Biochemist: The target is a commelinid protein annotated as angiotensin-converting enzyme 2: MGESSSASYIRMVQHLIEQCLLFHMSKDECIEALSKHANIKPVITSTVWKELEKENKEFFRAYMKDQEEKALEMEAMERIQKMLAEYAAKDPDNED

The starting antibody Fv, numbered sequentially along each chain, is: VH: QVHLVQSGAEVKEPGSSVTVSCKASGGTLFTDGFSWVRQAPGQGLEWMGGILPILEVATSAQRFQGRVTFTADESTTTVYMDLSSLRSDDTAVYYCARLTTFRSGGFGLTLLRRLDSWGQGTLVTVSS VL: EIVMTQSPATLSLSSGERATLSCRASRSIGTAVAWYQQKPGQAPRLLIYDASKLATGFSARFAGSGSGTEFTLTISSLQSEDSAIYYCQQENVFPPITFGQGTKVEIK

Predicted starting complex, target first:
């Protein structure tokens, strides 16, 4: 190992953020998870995340767009499921 | 080098449950994500889901939600897949595989959703 | 979900011939494609990633190309050890990971 312990630590934080990205976690979810489970201060995660954004602008643009689309789809599905449940409860006459 | 060694073949009755283990050694295993992929006889590959052990985060394919659970044991560096309510069409070889984007330096991402190391597979047979 | 469609289902060629395997995505995915080689009785092995990058441990006889919706795996001079099933995988959306149905390559 030729790295300082600070450099090795930052590489570990970057690796964990990259894993969070694979699991489609938001920035806030990533910060919370790394703090809770890996004892990494939020300011460190946020700083490394910002450096990743700066170096990988096209990836993060697509990532945030995809997360927004999935959130909208989930809202729509929840509304449809709620409407169907309300309709079934309201009309007990279940034909065919 | 990461080595993934899975538990042995299983024969199960319909309606029962199975747990397949996958022991990881070598590399930075505690911080890696893992996926599970199955392959029915003569068929293609089907992704079942995955886990990021250090952060206790798991995701599963929609068709398995409610039947599959992914867990990990840090002390033994082992990940697990539990599949319940087994039926005959669950007969397959079950693979664990590592998800990785690790790079040697810089802040460029190598974030490709690929499976670079695979276990040997575990045949689970669900009798009729 | 993104559907990956491979063709042909089986490709039967003589040793030394050029094999060309196709993979089509149901929507544009840039270069977000991986290829896997699976020999009988073995686990799949990552062969190609990011459409064209060769994984460690494979001969330069294997080459990947394509972008958008059309992707190709080429084996420039087919050898007996290349007899396997080849799967493409989209890397664009996760979850889920989705695979093509596979192309079986045989030596006559």

Structural biologist: Every structure, gain, loss and unchanged result here is a computational estimate rather than a measurement.

Biochemist: What do heavy-chain G106->D and G108->E do?

Structural biologist: In CDR-H3, G106 makes a backbone hydrogen bond to target Q14, while G108 grazes target Q14, E18, E55 and N56. The variant ranks better and becomes the template. D106 keeps that bond and E108 only brushes N56, so their contacts leave the gain unexplained.

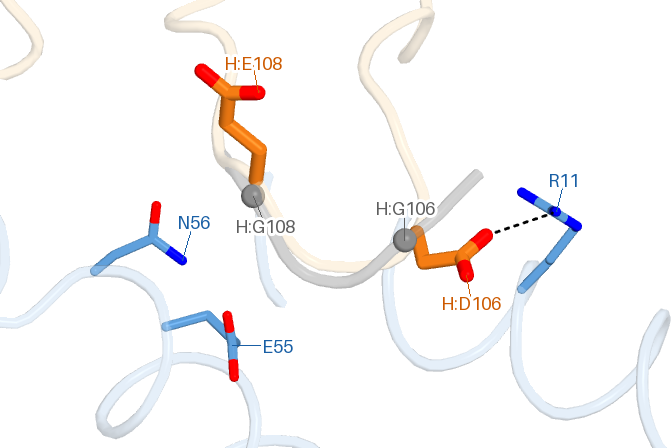
Heavy-chain G106->D and G108->E, with old side chains gray, new ones orange, and target R11, E55 and N56 blue. Dashes in these pictures mark polar contacts in a single prediction; the text counts only contacts that most of the models share.

Biochemist: And heavy-chain L55->W with V57->I?

Structural biologist: In CDR-H2, L55 contacts target A33, L34 and H37, and V57 meets target F23 and M25. This pair scores below the template. Tryptophan additionally reaches target L16, Q19 and C20, but I57 loses M25 and heavy-chain G33 loses its bond to Q19. The bulk may displace neighbours.

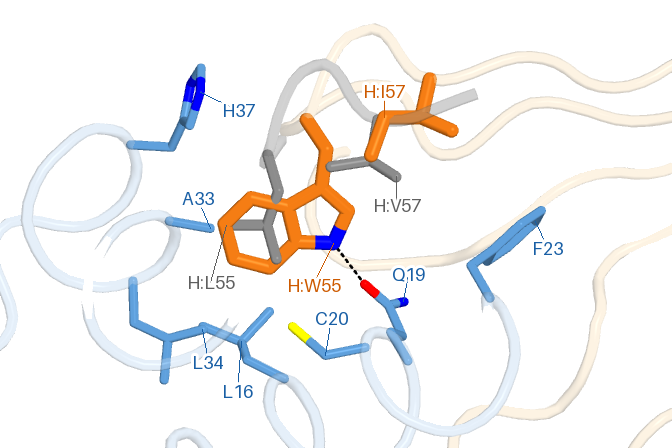
Heavy-chain L55->W and V57->I with target L16, Q19, C20, F23, A33, L34 and H37.

Biochemist: What about heavy-chain L52->T and I54->L?

Structural biologist: L52 rests against target Q19 and F23, while I54 skims target L16 and H37. The result is a poorer predicted binder. L54 settles against L16, but the smaller, polar T52 gives up Q19, suggesting that position 52 needs more hydrophobic reach.

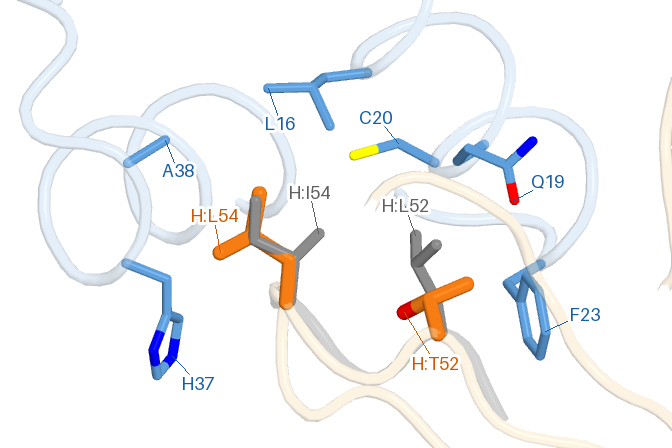
Heavy-chain L52->T and I54->L near target L16, Q19, F23 and H37.

Biochemist: How do heavy-chain D32->P and L112->I fare?

Structural biologist: D32 in CDR-H1 hydrogen-bonds to target H15, and L112 in CDR-H3 leans on target L22. Together the substitutions are predicted to be damaging. I112 withdraws, the H15 bond disappears, and heavy-chain T31 and G33 lose their backbone bonds to the target. Proline may distort this stretch.

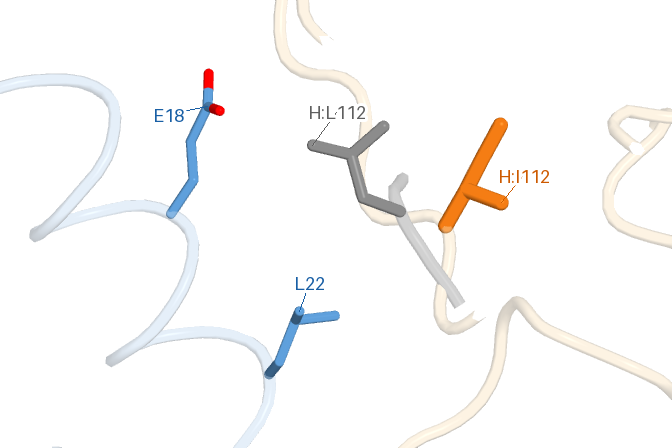
Heavy-chain L112->I beside target E18 and L22.

Biochemist: What happens with heavy-chain D32->G, G50->Q and E108->D?

Structural biologist: D32 bonds to target H15, while G50 and E108 lightly touch target F23 and N56, respectively. The variant ranks worse. Q50 gains packing against F23, but heavy-chain L99 loses it, and G32 drops the H15 bond, a plausible part of the cost.

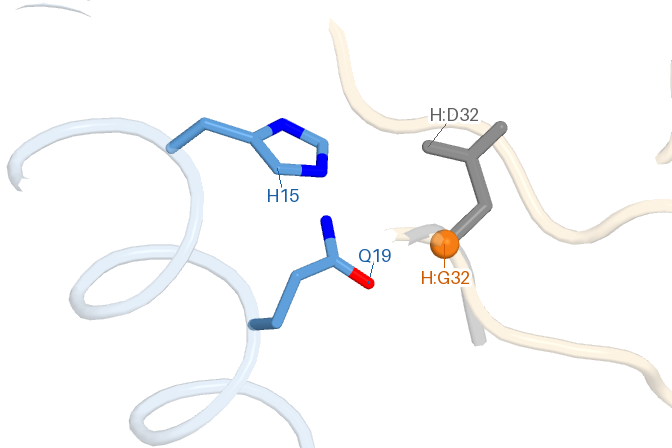
Heavy-chain D32->G with target H15 and Q19.

Biochemist: And heavy-chain L111->P with L112->A?

Structural biologist: L111 has no stable target contact, and L112 lies against target L22. The pair is predicted to be tolerated, leaving the template unchanged. Proline meets target F59 while alanine largely releases L22, so the effects may cancel.

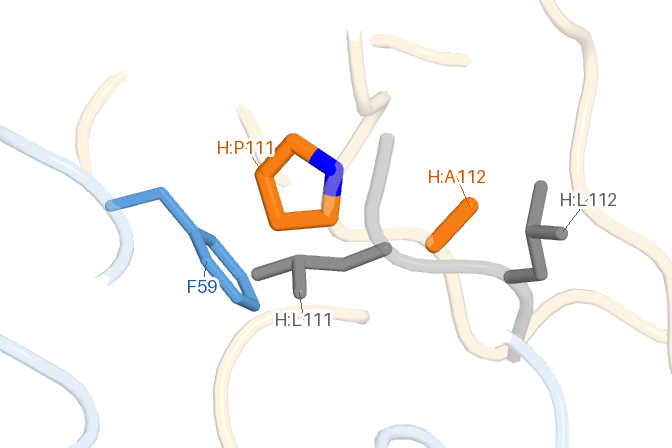
Heavy-chain L111->P and L112->A near target F59, with the old binder overlaid on the new pose.

Biochemist: What of heavy-chain I51->S and F102->L?

Structural biologist: I51 grazes target F23, and F102 has no consistent partner. This scores level with the template, which stays. Neither replacement adds contact, so both positions probably contribute little directly.

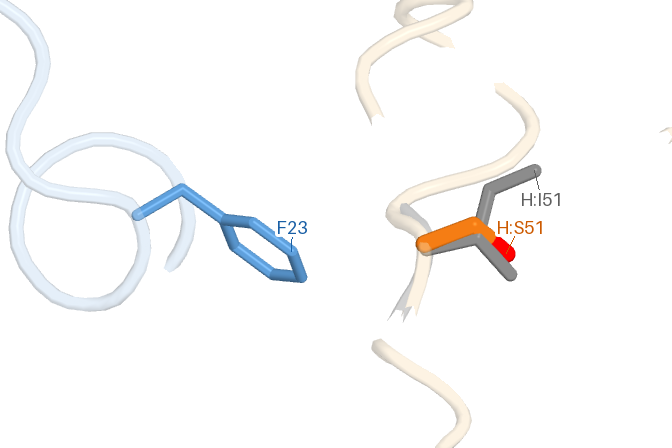
Heavy-chain I51->S beside target F23.

Biochemist: Suppose heavy-chain L111->P comes with light-chain E91->Q and F94->L?

Structural biologist: Of these, only F94 in CDR-L3 steadily engages the target, at H24, A62, Y63 and D66. The combination is expected to enhance affinity, and all three substitutions enter the template. Light-chain L94 retains all but H24, Q91 stays disengaged, and heavy-chain P111 meets target F59. Proline against an aromatic ring may help, now with heavy-chain L112 intact, but its contribution is not isolated.

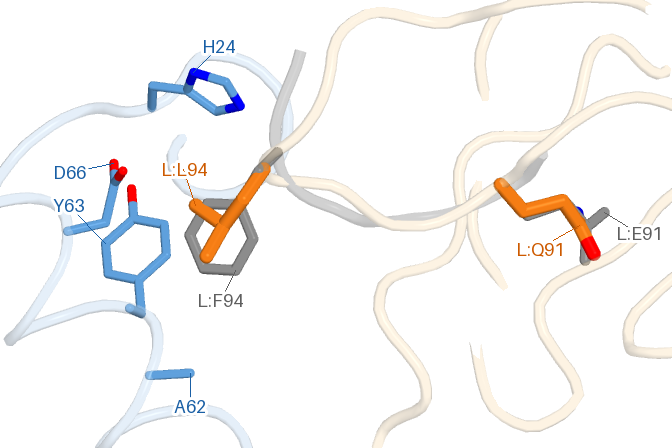
Light-chain F94->L and E91->Q with target H24, A62, Y63 and D66.

Biochemist: How about heavy-chain I54->L and L109->R with light-chain N92->Y?

Structural biologist: I54 skims target L16 and H37, and N92 has no steady partner. L109 lies against target E18, L52 and N56, with a backbone bond to N56. This variant ranks worse. L54 engages L16 and Y92 adds nothing, while R109 keeps only the bond. Heavy-chain F107 also loses target E51 and E55, so arginine may unsettle the loop.

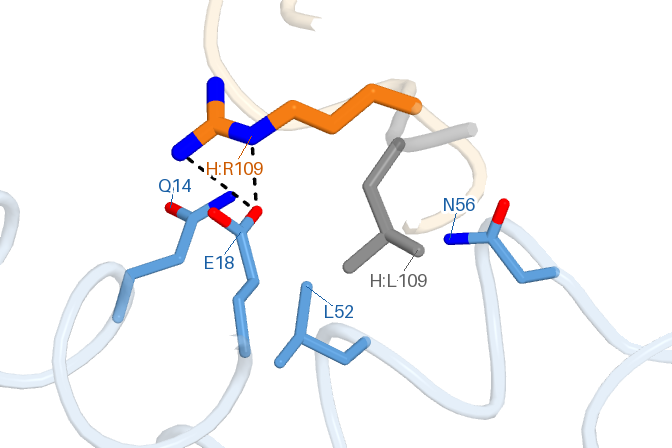
Heavy-chain L109->R near target Q14, E18, L52 and N56.

Biochemist: And heavy-chain L55->V with L109->Q?

Structural biologist: L55 sits against target A33 and L34, and L109 against target E18, L52 and N56. This is a better predicted binder and becomes the template. V55 contacts target M25 and A33, and heavy-chain L52 gains target C20. Q109 merely brushes N56, so a better CDR-H2 fit around the smaller valine is one possible explanation.

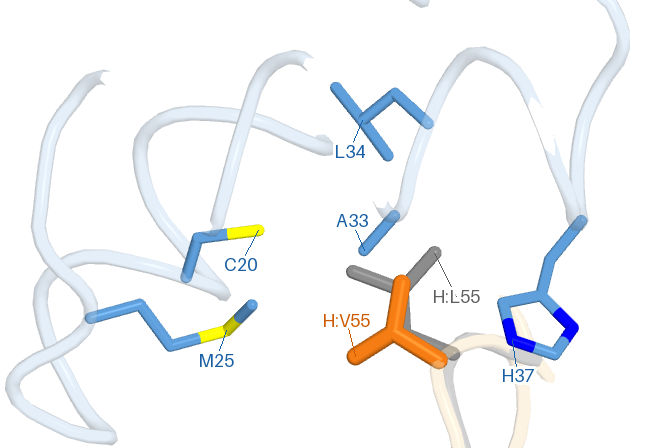
Heavy-chain L55->V with target C20, M25, A33, L34 and H37.

Biochemist: What follows from heavy-chain F34->V and L52->M?

Structural biologist: F34 just reaches target F23, while L52 covers target Q19, C20 and F23. The ranking is about the same, so the template stands. V34 loses contact and methionine adds target L16. A flexible hydrophobic chain apparently can stand in for leucine.

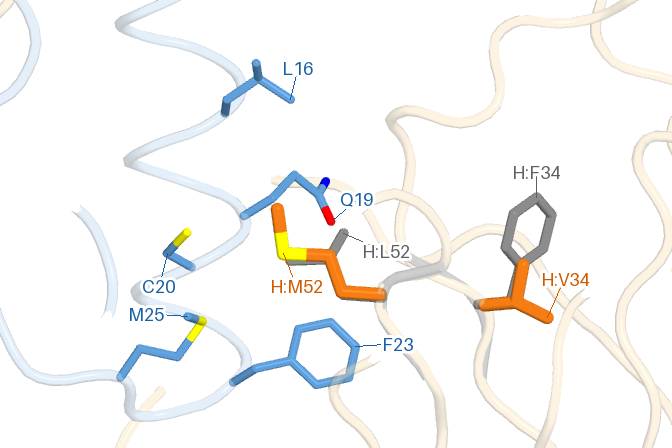
Heavy-chain L52->M and F34->V near target L16, Q19, C20, F23 and M25.

Biochemist: What about heavy-chain T101->V, F107->L and E108->G?

Structural biologist: T101 contacts target E18 and L22. F107 spans target Q14, E51, L52 and E55 and bonds to N56, while E108 sits near the like-charged E55. The set is predicted to be tolerated but is not kept. L107 loses its packing, V101 adds target Q19, G108 bonds to N56, and heavy-chain R103 forms a salt bridge with E55. Better electrostatics may offset the missing ring.

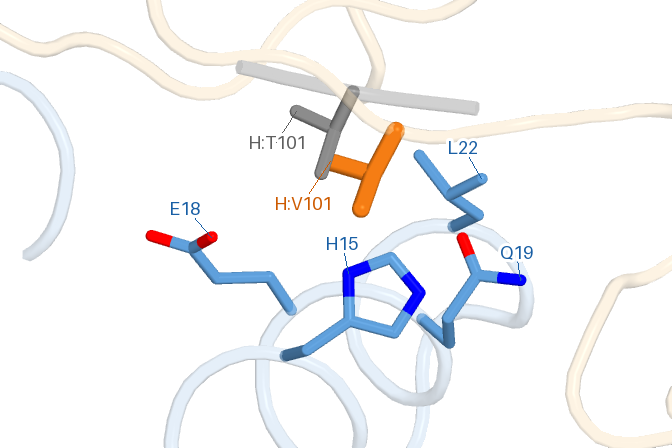
Heavy-chain T101->V with target H15, E18, Q19 and L22.

Biochemist: And heavy-chain L52->F with light-chain L94->D?

Structural biologist: L52 touches target Q19, C20 and F23, and L94 touches target A62, Y63 and D66. The variant scores far below the template. F52 keeps its contacts and adds target L16. D94 bonds to target H24 but abandons its packing and brings negative charge near D66, the likelier source of harm.

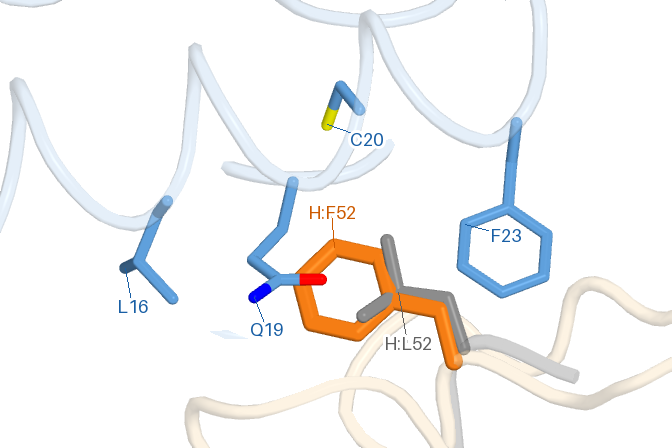
Heavy-chain L52->F beside target L16, Q19, C20 and F23.

Biochemist: How do heavy-chain G33->R, T100->S and T101->N compare?

Structural biologist: G33 bonds through its backbone to target Q19, T100 grazes target Q19 and L22, and T101 contacts target E18 and L22. The variant ranks far worse. Its modelled placement is too uncertain to read contacts from, though arginine may simply not fit in glycine's space.

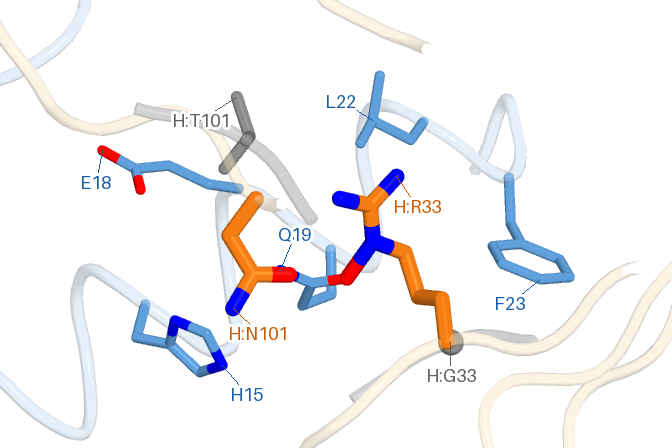
Heavy-chain G33->R and T101->N with target H15, E18, Q19, L22 and F23.

Biochemist: What do heavy-chain V55->L and S104->K do?

Structural biologist: V55 meets target M25 and A33, while S104 has no stable contact. The pair is expected to reduce affinity. K104 finds no partner, L55 trades M25 for target L34, and heavy-chain L52 loses target C20. That again suggests valine fits better, although lysine could contribute.

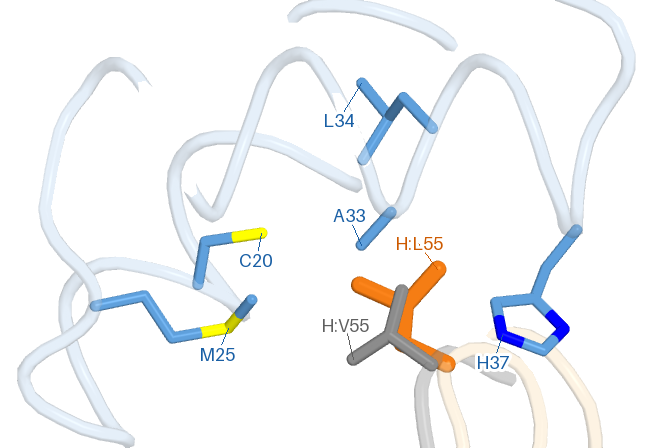
Heavy-chain V55->L near target C20, M25, A33, L34 and H37.

Biochemist: And heavy-chain D32->G, T101->N and G105->Q?

Structural biologist: D32 bonds to target H15, T101 rests on target E18 and L22, and G105 brushes target R11 and Q14. This is a poorer predicted binder. N101 gains hydrogen bonds to H15 and E18, but G32 loses its bond and Q105 makes no lasting contact. The new bonds may not compensate for loosening CDR-H1.

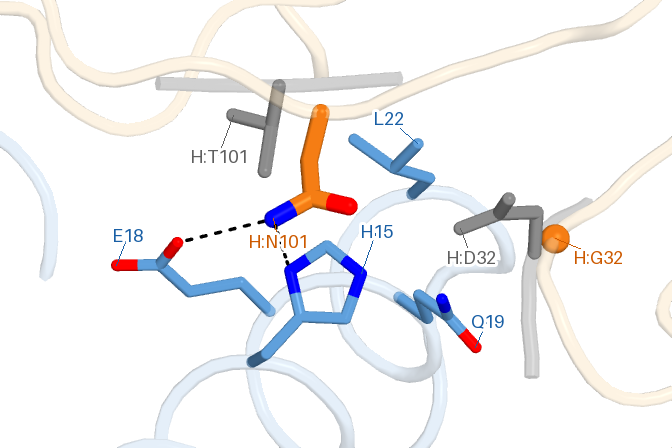
Heavy-chain T101->N and D32->G with target H15, E18, Q19 and L22.

Biochemist: Which design comes out best?

Structural biologist: The template carrying heavy-chain L55->V, G106->D, G108->E, L109->Q and L111->P, plus light-chain E91->Q and F94->L. It ranks far better than the start, with a confidently predicted interface: VH: QVHLVQSGAEVKEPGSSVTVSCKASGGTLFTDGFSWVRQAPGQGLEWMGGILPIVEVATSAQRFQGRVTFTADESTTTVYMDLSSLRSDDTAVYYCARLTTFRSGDFEQTPLRRLDSWGQGTLVTVSS VL: EIVMTQSPATLSLSSGERATLSCRASRSIGTAVAWYQQKPGQAPRLLIYDASKLATGFSARFAGSGSGTEFTLTISSLQSEDSAIYYCQQQNVLPPITFGQGTKVEIK

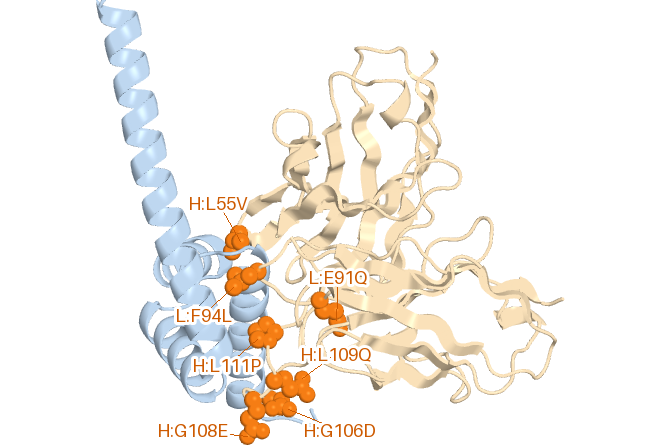
The final complex, with the target pale blue, the binder pale orange and substituted side chains as orange spheres.

Biochemist: So what does this target want from a binder?

Structural biologist: The predictions favor hydrogen bonds to target H15 and Q19 from heavy-chain T31, D32 and G33, beside hydrophobic cover for target L22, F23 and M25. On the heavy chain, that means keeping L99, with leucine or methionine at 52 and a compact valine at 55. They also favor nonpolar packing from heavy-chain P111 on target F59 and light-chain L94 on target A62 and Y63. Heavy-chain F107 packs broadly but appears replaceable alongside other changes.

Because substitutions come in groups, the cautions are inferences: avoid removing heavy-chain D32, placing threonine at 52, adding bulk at 33 or 55, or putting arginine at 109, and keep acidic side chains out of light-chain position 94, next to target D66.